Designing an antibody against a bacterial DUF2188 protein

The target is a bacterial DUF2188 domain-containing protein, or possibly one domain of it. Its site combines strands and loops rich in polar and charged side chains.

Target sequence: MAQATKERVVYHVVPNSSGEKWVVSQERAEFRREFETKDEAVQFAKERARKEELGQVKVHKKDGNMEYESTYGDDPRRSPS

The binder is an antibody Fv, starting as: VH: EVQLVQSGAEVKKPGASVKVSCKASGYTFNFLWAYWVRQAPGQGLEWIGEINRVTLVTNFNEKFKSRATLTVDTSTSTAYLELSSLRSEDTAVYYCARSGSKIYWGQGTLVTVSS VL: DIQMTQSPSSLSASVGDRVTITCKASQNISKYLAWFQQKPGKAPKGLIRSASTLESGVPSRFSGSGSGTDFTLTISSLQPEDFATYYCQQEDTTPFTFGQGTKVEIK

A model of the two together, with the target as the first chain:
Amino acid sequence: MAQATKERVVYHVVPNSSGEKWVVSQERAEFRREFETKDEAVQFAKERARKEELGQVKVHKKDGNMEYESTYGDDPRRSPS
Amino acid sequence: EVQLVQSGAEVKKPGASVKVSCKASGYTFNFLWAYWVRQAPGQGLEWIGEINRVTLVTNFNEKFKSRATLTVDTSTSTAYLELSSLRSEDTAVYYCARSGSKIYWGQGTLVTVSS
Amino acid sequence: DIQMTQSPSSLSASVGDRVTITCKASQNISKYLAWFQQKPGKAPKGLIRSASTLESGVPSRFSGSGSGTDFTLTISSLQPEDFATYYCQQEDTTPFTFGQGTKVEIK
Repeated sequence: MAQATKERVVYHVVPNSSGEKWVVSQERAEFRREFETKDEAVQFAKERARKEELGQVKVHKKDGNMEYESTYGDDPRRSPS
Repeated sequence: EVQLVQSGAEVKKPGASVKVSCKASGYTFNFLWAYWVRQAPGQGLEWIGEINRVTLVTNFNEKFKSRATLTVDTSTSTAYLELSSLRSEDTAVYYCARSGSKIYWGQGTLVTVSS
Repeated sequence: DIQMTQSPSSLSASVGDRVTITCKASQNISKYLAWFQQKPGKAPKGLIRSASTLESGVPSRFSGSGSGTDFTLTISSLQPEDFATYYCQQEDTTPFTFGQGTKVEIK
């Protein structure tokens, strides 16, 4: 039985268009949520990404450039039950 | 210095479409959102919609949702607004704006719709 | 959609006067209000974000206050270059609606 390749679930933390709030969105998904502060958005995104088997958070600056990323889960020894 | 340069004025007939471009230039500045505002002659400002460069998510004023298309070309740092099924009440100056460390505005594009 | 109502719709004032423009939102928008200045034939220019934060390069005679539904733009000492139309915009919930504008004329 072939084992499927697991895809990494990526969340972005970006300022909204006004620059007043922060948005968490998931790549290739319709998930979106706004937060009043960057810290709230980052915390929320990290909490969601840590629950994914292969999660990642990409945090952006207000100018649009990536600031940093955090990657969670990469244990190939984990087996499904 | 970031500059937003929009395409030139357009004259269109009712029922046609128009596509307005907005090119960002200057130092390598990567905007995340481009949004569009219009102003009919003698009137106030009206927010049309926005697009995210990274996720391609769009948000629209419901008034325009069925007729407006927002796109970006990251290789040329250009955002586009296309508005279809034009009517005379669509005559306005169309502005692009871009959020970064502050809000930058294009110079505006006059679109005139007349029969 | 959140409606934004400005008062007054126009005013005349002399150089040196203190000018106050108000903006009322149809629902609580917290601090998410911006003020813009627009001169004839020009694109709008940002003045204030988050109700009270001056944009860079904006003269300190401009100030903003308020939260919730009631907001104020103040020009402490009106200058000849301040002849323009002023707009508020809520930035809480899309569509980010504008007020109808306040035209300031210099005598």

Binder residues carry HC for the heavy chain or LC for the light chain, and all others are the target's. Numbering is sequential along each chain. The site's strands include H12, V14, P15, S25 and R32, and its loops include N16 to S18, E20, K21 and K62 to N65. Every structure and every effect on binding here comes from a computer's assessment of the interface, and none is measured. Each step is compared with the parent, the best design so far.

What happens when HC V57->T in CDR-H2 comes together with LC F96->H in CDR-L3? The pair is predicted to be neutral, so the starting design remains the parent. That design has no reliable placement on the target. In the variant, HC T57 finds no lasting partner and LC H96 only grazes S17.

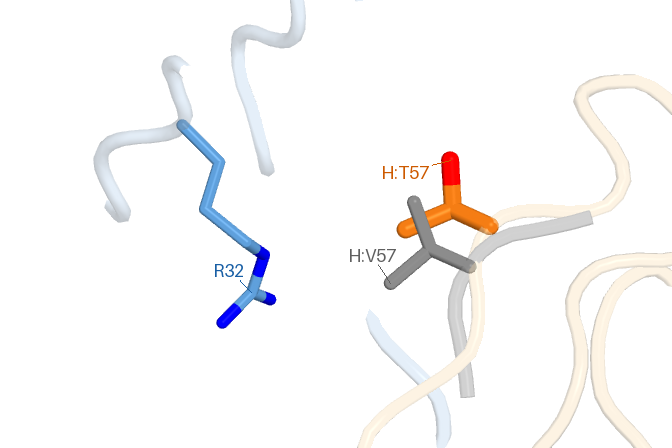
HC V57->T near target R32, with the old side chain gray, the new one orange and the target's residues blue. Only one of the repeated predictions is pictured each time, with dashes for its possible hydrogen bonds; the description keeps to bonds found in a majority of the models.

Does removing a negative charge with LC D92->N in CDR-L3 matter? Predicted binding is about the same, and the swap is dropped. Neither the acid nor the amide version settles convincingly on the target, leaving no contacts to compare.

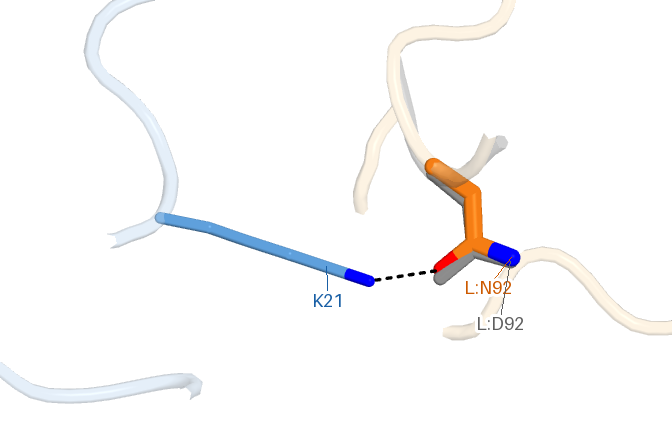
LC D92->N with target K21.

How about the same kind of change next door, LC E91->Q? This design is predicted to bind better and becomes the parent. A defined pose emerges, with LC Q91 resting against S18. Glutamine keeps glutamate's length without its charge, so it may be easier to bury beside a loop that carries the acidic E20.

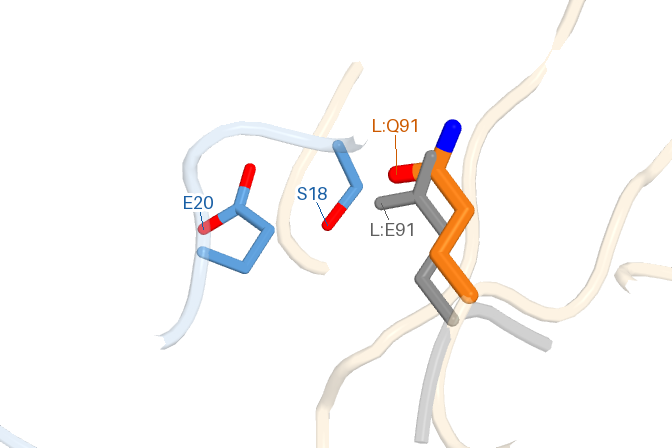
LC E91->Q with target S18 and E20.

What follows from pairing HC Y35->H in CDR-H1 with LC D92->Q? The result is a far poorer predicted binder and is discarded. In the parent, HC Y35 merely brushes S17, while LC D92 holds K21 through a backbone hydrogen bond and a salt bridge. The variant has no dependable pose. Losing the charge pair is a plausible cause, though the swaps are not separated, and the earlier neutral LC D92->N had no established pose to lose.

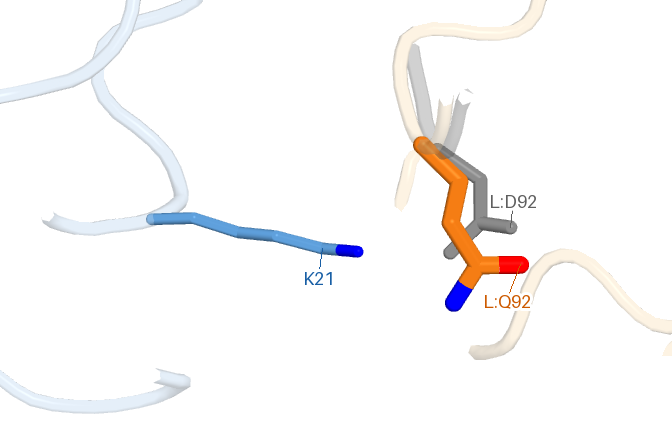
LC D92->Q, laid onto the parent's pose, with target K21.

Does CDR-H3 notice the loss of a hydroxyl in HC S101->A? The swap is predicted to be harmless, but brings no gain and is not kept. Serine skims K62 and D63, whereas alanine forms a backbone-to-backbone hydrogen bond with K62, a link that needs neither side chain.

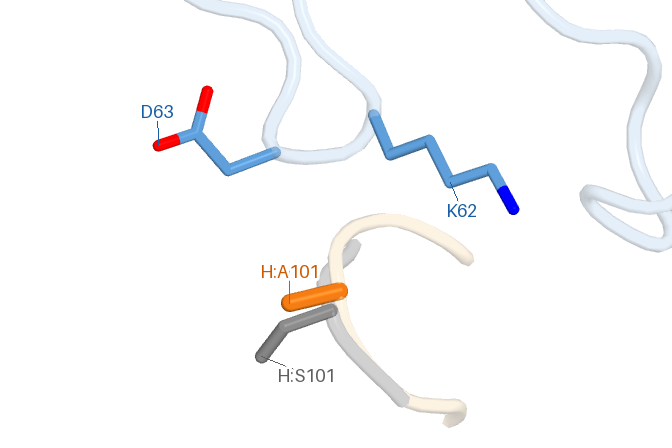
HC S101->A with target K62 and D63.

Suppose CDR-H1 gains a ring through HC L32->F while CDR-L3 loses one through LC F96->T: what then? The combination is computed to be unfavorable, and the parent stays. HC L32 lies against V14, P15 and G64, and LC F96 lightly meets N16, S17 and S18. After the swaps, the placement becomes uncertain. Phenylalanine may crowd a spot that fits leucine, or threonine may leave a gap, but neither can be singled out.

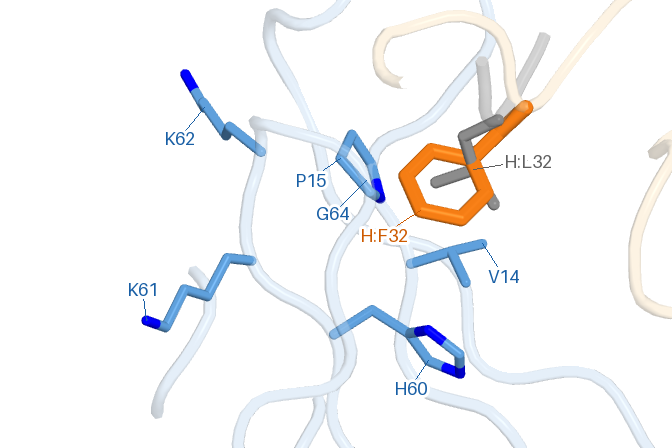
HC L32->F with target V14, P15, H60 and G64 among the residues drawn.

What does added bulk do in CDR-H3, with HC S99->F? It is computed to make little difference and is left behind. Serine's hydrogen bond to the S17 backbone gives way to a ring lying on S18 and G19, and LC R49 loses its salt bridge with E20. The new packing may roughly offset the lost polar links.

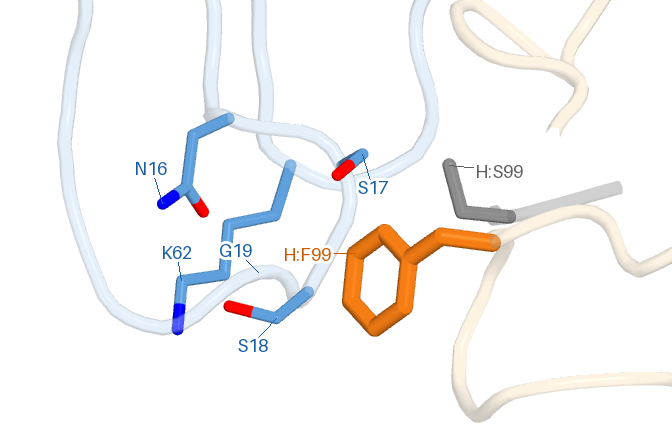
HC S99->F with target N16, S17, S18, G19 and K62.

Does LC T93->V, trading a hydroxyl for a methyl in CDR-L3, change anything? Predicted binding holds level, and the parent is retained. Neither side chain keeps in contact with the target, which probably explains the indifference.

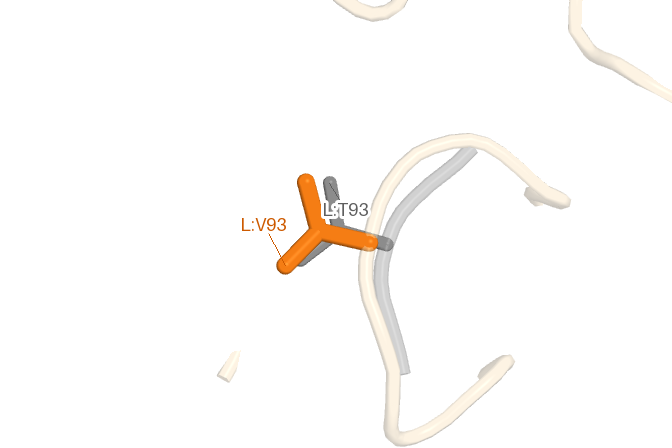
LC T93->V, with no target residue close enough to draw.

And what of a larger, nonpolar side chain in CDR-H2, HC T55->I? It is predicted to be helpful and is carried forward. Both threonine and isoleucine sit against H12 and S25, so the partners alone do not explain the gain. Isoleucine may cover them more fully in this parent.

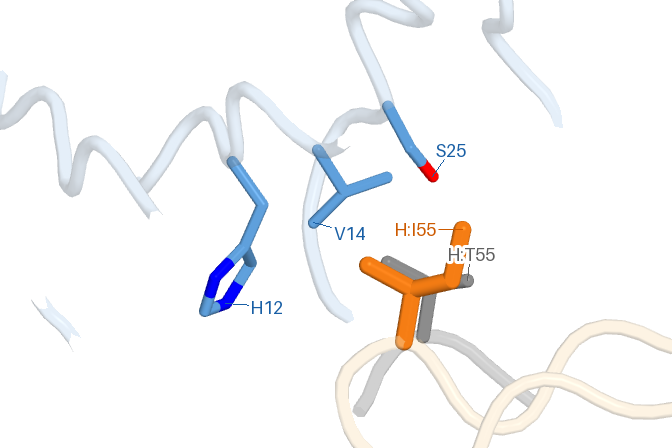
HC T55->I with target H12, V14 and S25.

How does the design respond to HC W33->H in CDR-H1 plus HC N59->Q in CDR-H2? It is predicted to bind worse, so both are dropped. Tryptophan hydrogen-bonds to the P15 backbone and leans on N16 and S17, whereas histidine only grazes these and K62. HC N59 has no regular partner, and glutamine just reaches R32. Elsewhere, HC E50 gains packing with S17, HC V54 with V14, and HC R98 bonds to the D63 backbone, without making up the difference. Losing the large ring is the likelier cause, though it is not tested alone.

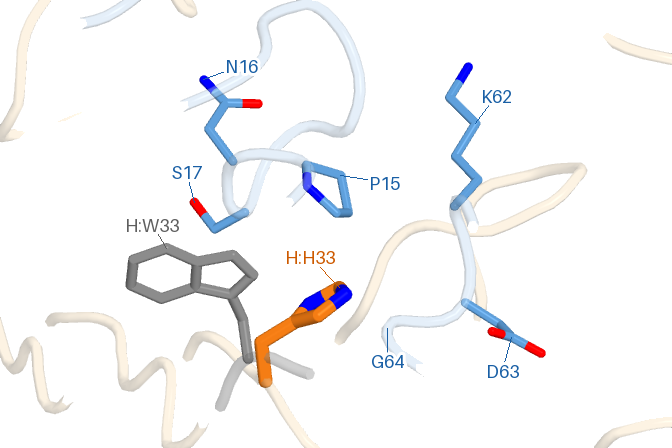
HC W33->H with target P15 to S17 and K62 to G64.

What does HC S101->A do in a parent that now carries HC I55? Again the predicted effect is neutral, and serine stays. Serine brushes K62 and alanine brushes K62 and D63, suggesting a position at the rim.

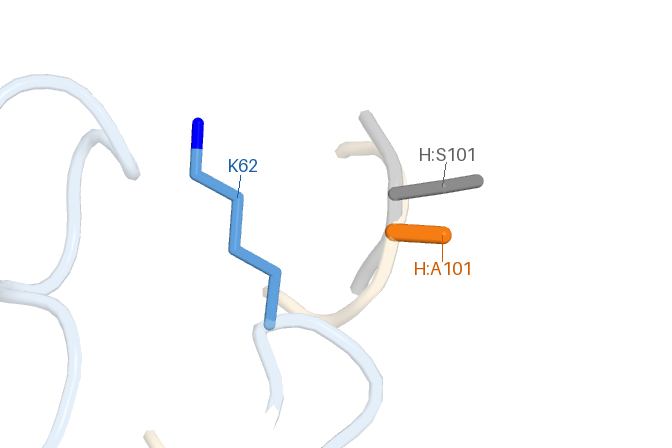
HC S101->A with target K62.

And how does LC T93->V fare in this parent? It is predicted to bind about as well and is not adopted. As before, neither residue engages the target steadily.

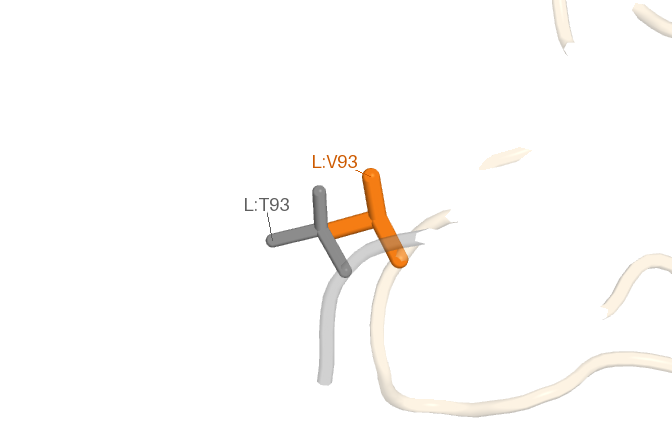
LC T93->V, with no target residue near enough to show.

Is anything altered by replacing a CDR-H1 ring through HC F29->L? The swap is predicted to be harmless, with no advantage over the parent, which stands. Phenylalanine's faint touch on D63 disappears with leucine, and apparently contributes little.

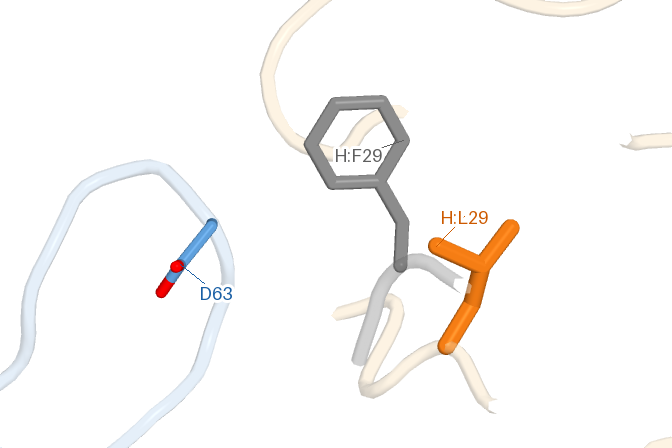
HC F29->L with target D63.

What if a CDR-H2 amide becomes a hydrocarbon of similar size, HC N52->L? This is a better predicted binder and the new parent. Asparagine hardly reaches V14, while leucine nestles against it, plausibly a better match for a nonpolar valine. The neighbors adjust too: HC I55 gains contact with E27, and HC V54 leaves H12.

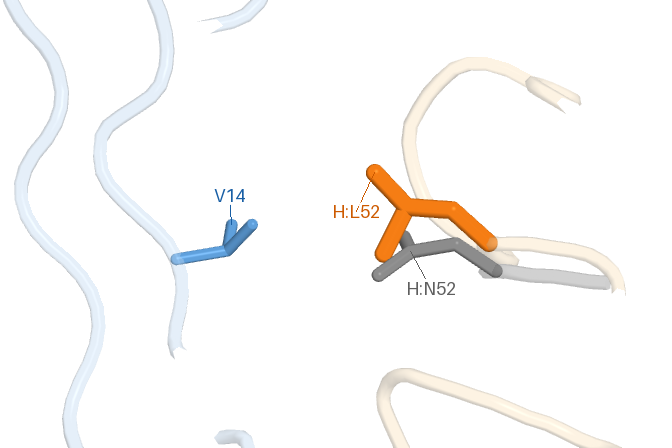
HC N52->L with target V14.

What comes of restoring threonine with HC I55->T while enlarging a ring with LC F96->W? The design is predicted to bind far better, and both swaps are kept. Isoleucine rests on H12 and E27, whereas threonine contacts H12, S25, Q26 and E27 and hydrogen-bonds to S25. LC F96 only skims N16, S17 and S18, but tryptophan, whose ring carries an NH donor, hydrogen-bonds to S17. Meanwhile HC Y35 closes onto S17, HC V54 returns to H12, and LC S50 gains a backbone hydrogen bond with E20 as LC R49 loses its salt bridge there. The new hydrogen bonds may seat the Fv more snugly, but neither swap can take the credit alone, particularly as isoleucine was favored earlier.

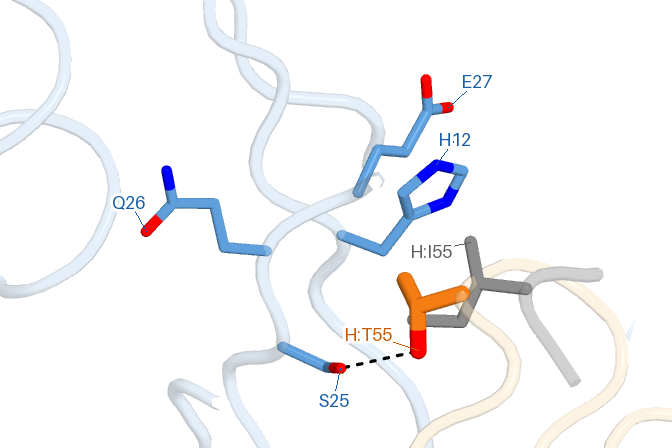
HC I55->T with target H12, S25, Q26 and E27.

That design is the best overall, a far better predicted binder than the start, with a confidently modelled interface. It carries HC N52->L, LC E91->Q and LC F96->W, with HC T55 back as it began.

Final sequence: VH: EVQLVQSGAEVKKPGASVKVSCKASGYTFNFLWAYWVRQAPGQGLEWIGEILRVTLVTNFNEKFKSRATLTVDTSTSTAYLELSSLRSEDTAVYYCARSGSKIYWGQGTLVTVSS VL: DIQMTQSPSSLSASVGDRVTITCKASQNISKYLAWFQQKPGKAPKGLIRSASTLESGVPSRFSGSGSGTDFTLTISSLQPEDFATYYCQQQDTTPWTFGQGTKVEIK

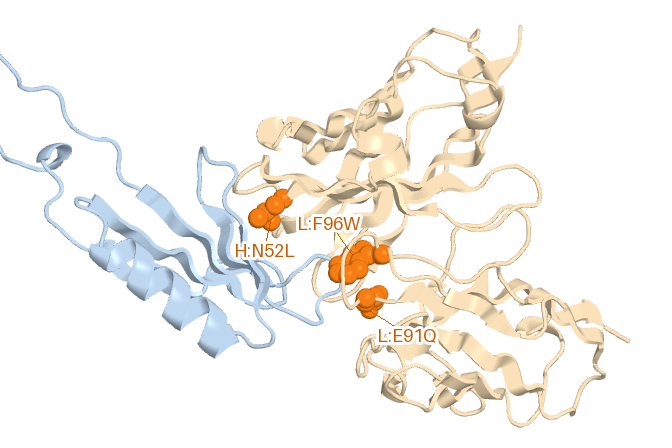
The whole final complex, with the target pale blue, the binder pale orange and side chains that differ from the start as orange spheres.

So what does this target want? Around V14 and P15, the predictions favor medium-sized nonpolar side chains, HC L32 and HC L52. Along P15 to S18, they favor large aromatics able to hydrogen-bond, HC W33 and LC W96, supported by the packing of HC Y35, a hydrogen bond from HC E50 and an uncharged LC Q91. Near H12 and S25, position HC 55 suits a branched side chain: isoleucine in one setting, threonine alongside HC L52 and LC W96. At the charged edge, acidic LC D92 pairs with K21, while LC S50 and LC Y32 hydrogen-bond to E20 and E36 respectively.

The predictions disfavor glutamate at LC 91. They also caution against histidine at HC 33 or HC 35, phenylalanine at HC 32, threonine at LC 96 and glutamine at LC 92, although each of those warnings comes from paired swaps. The swaps tried at HC 29, HC 99, HC 101 and LC 93 leave predicted binding about where it was.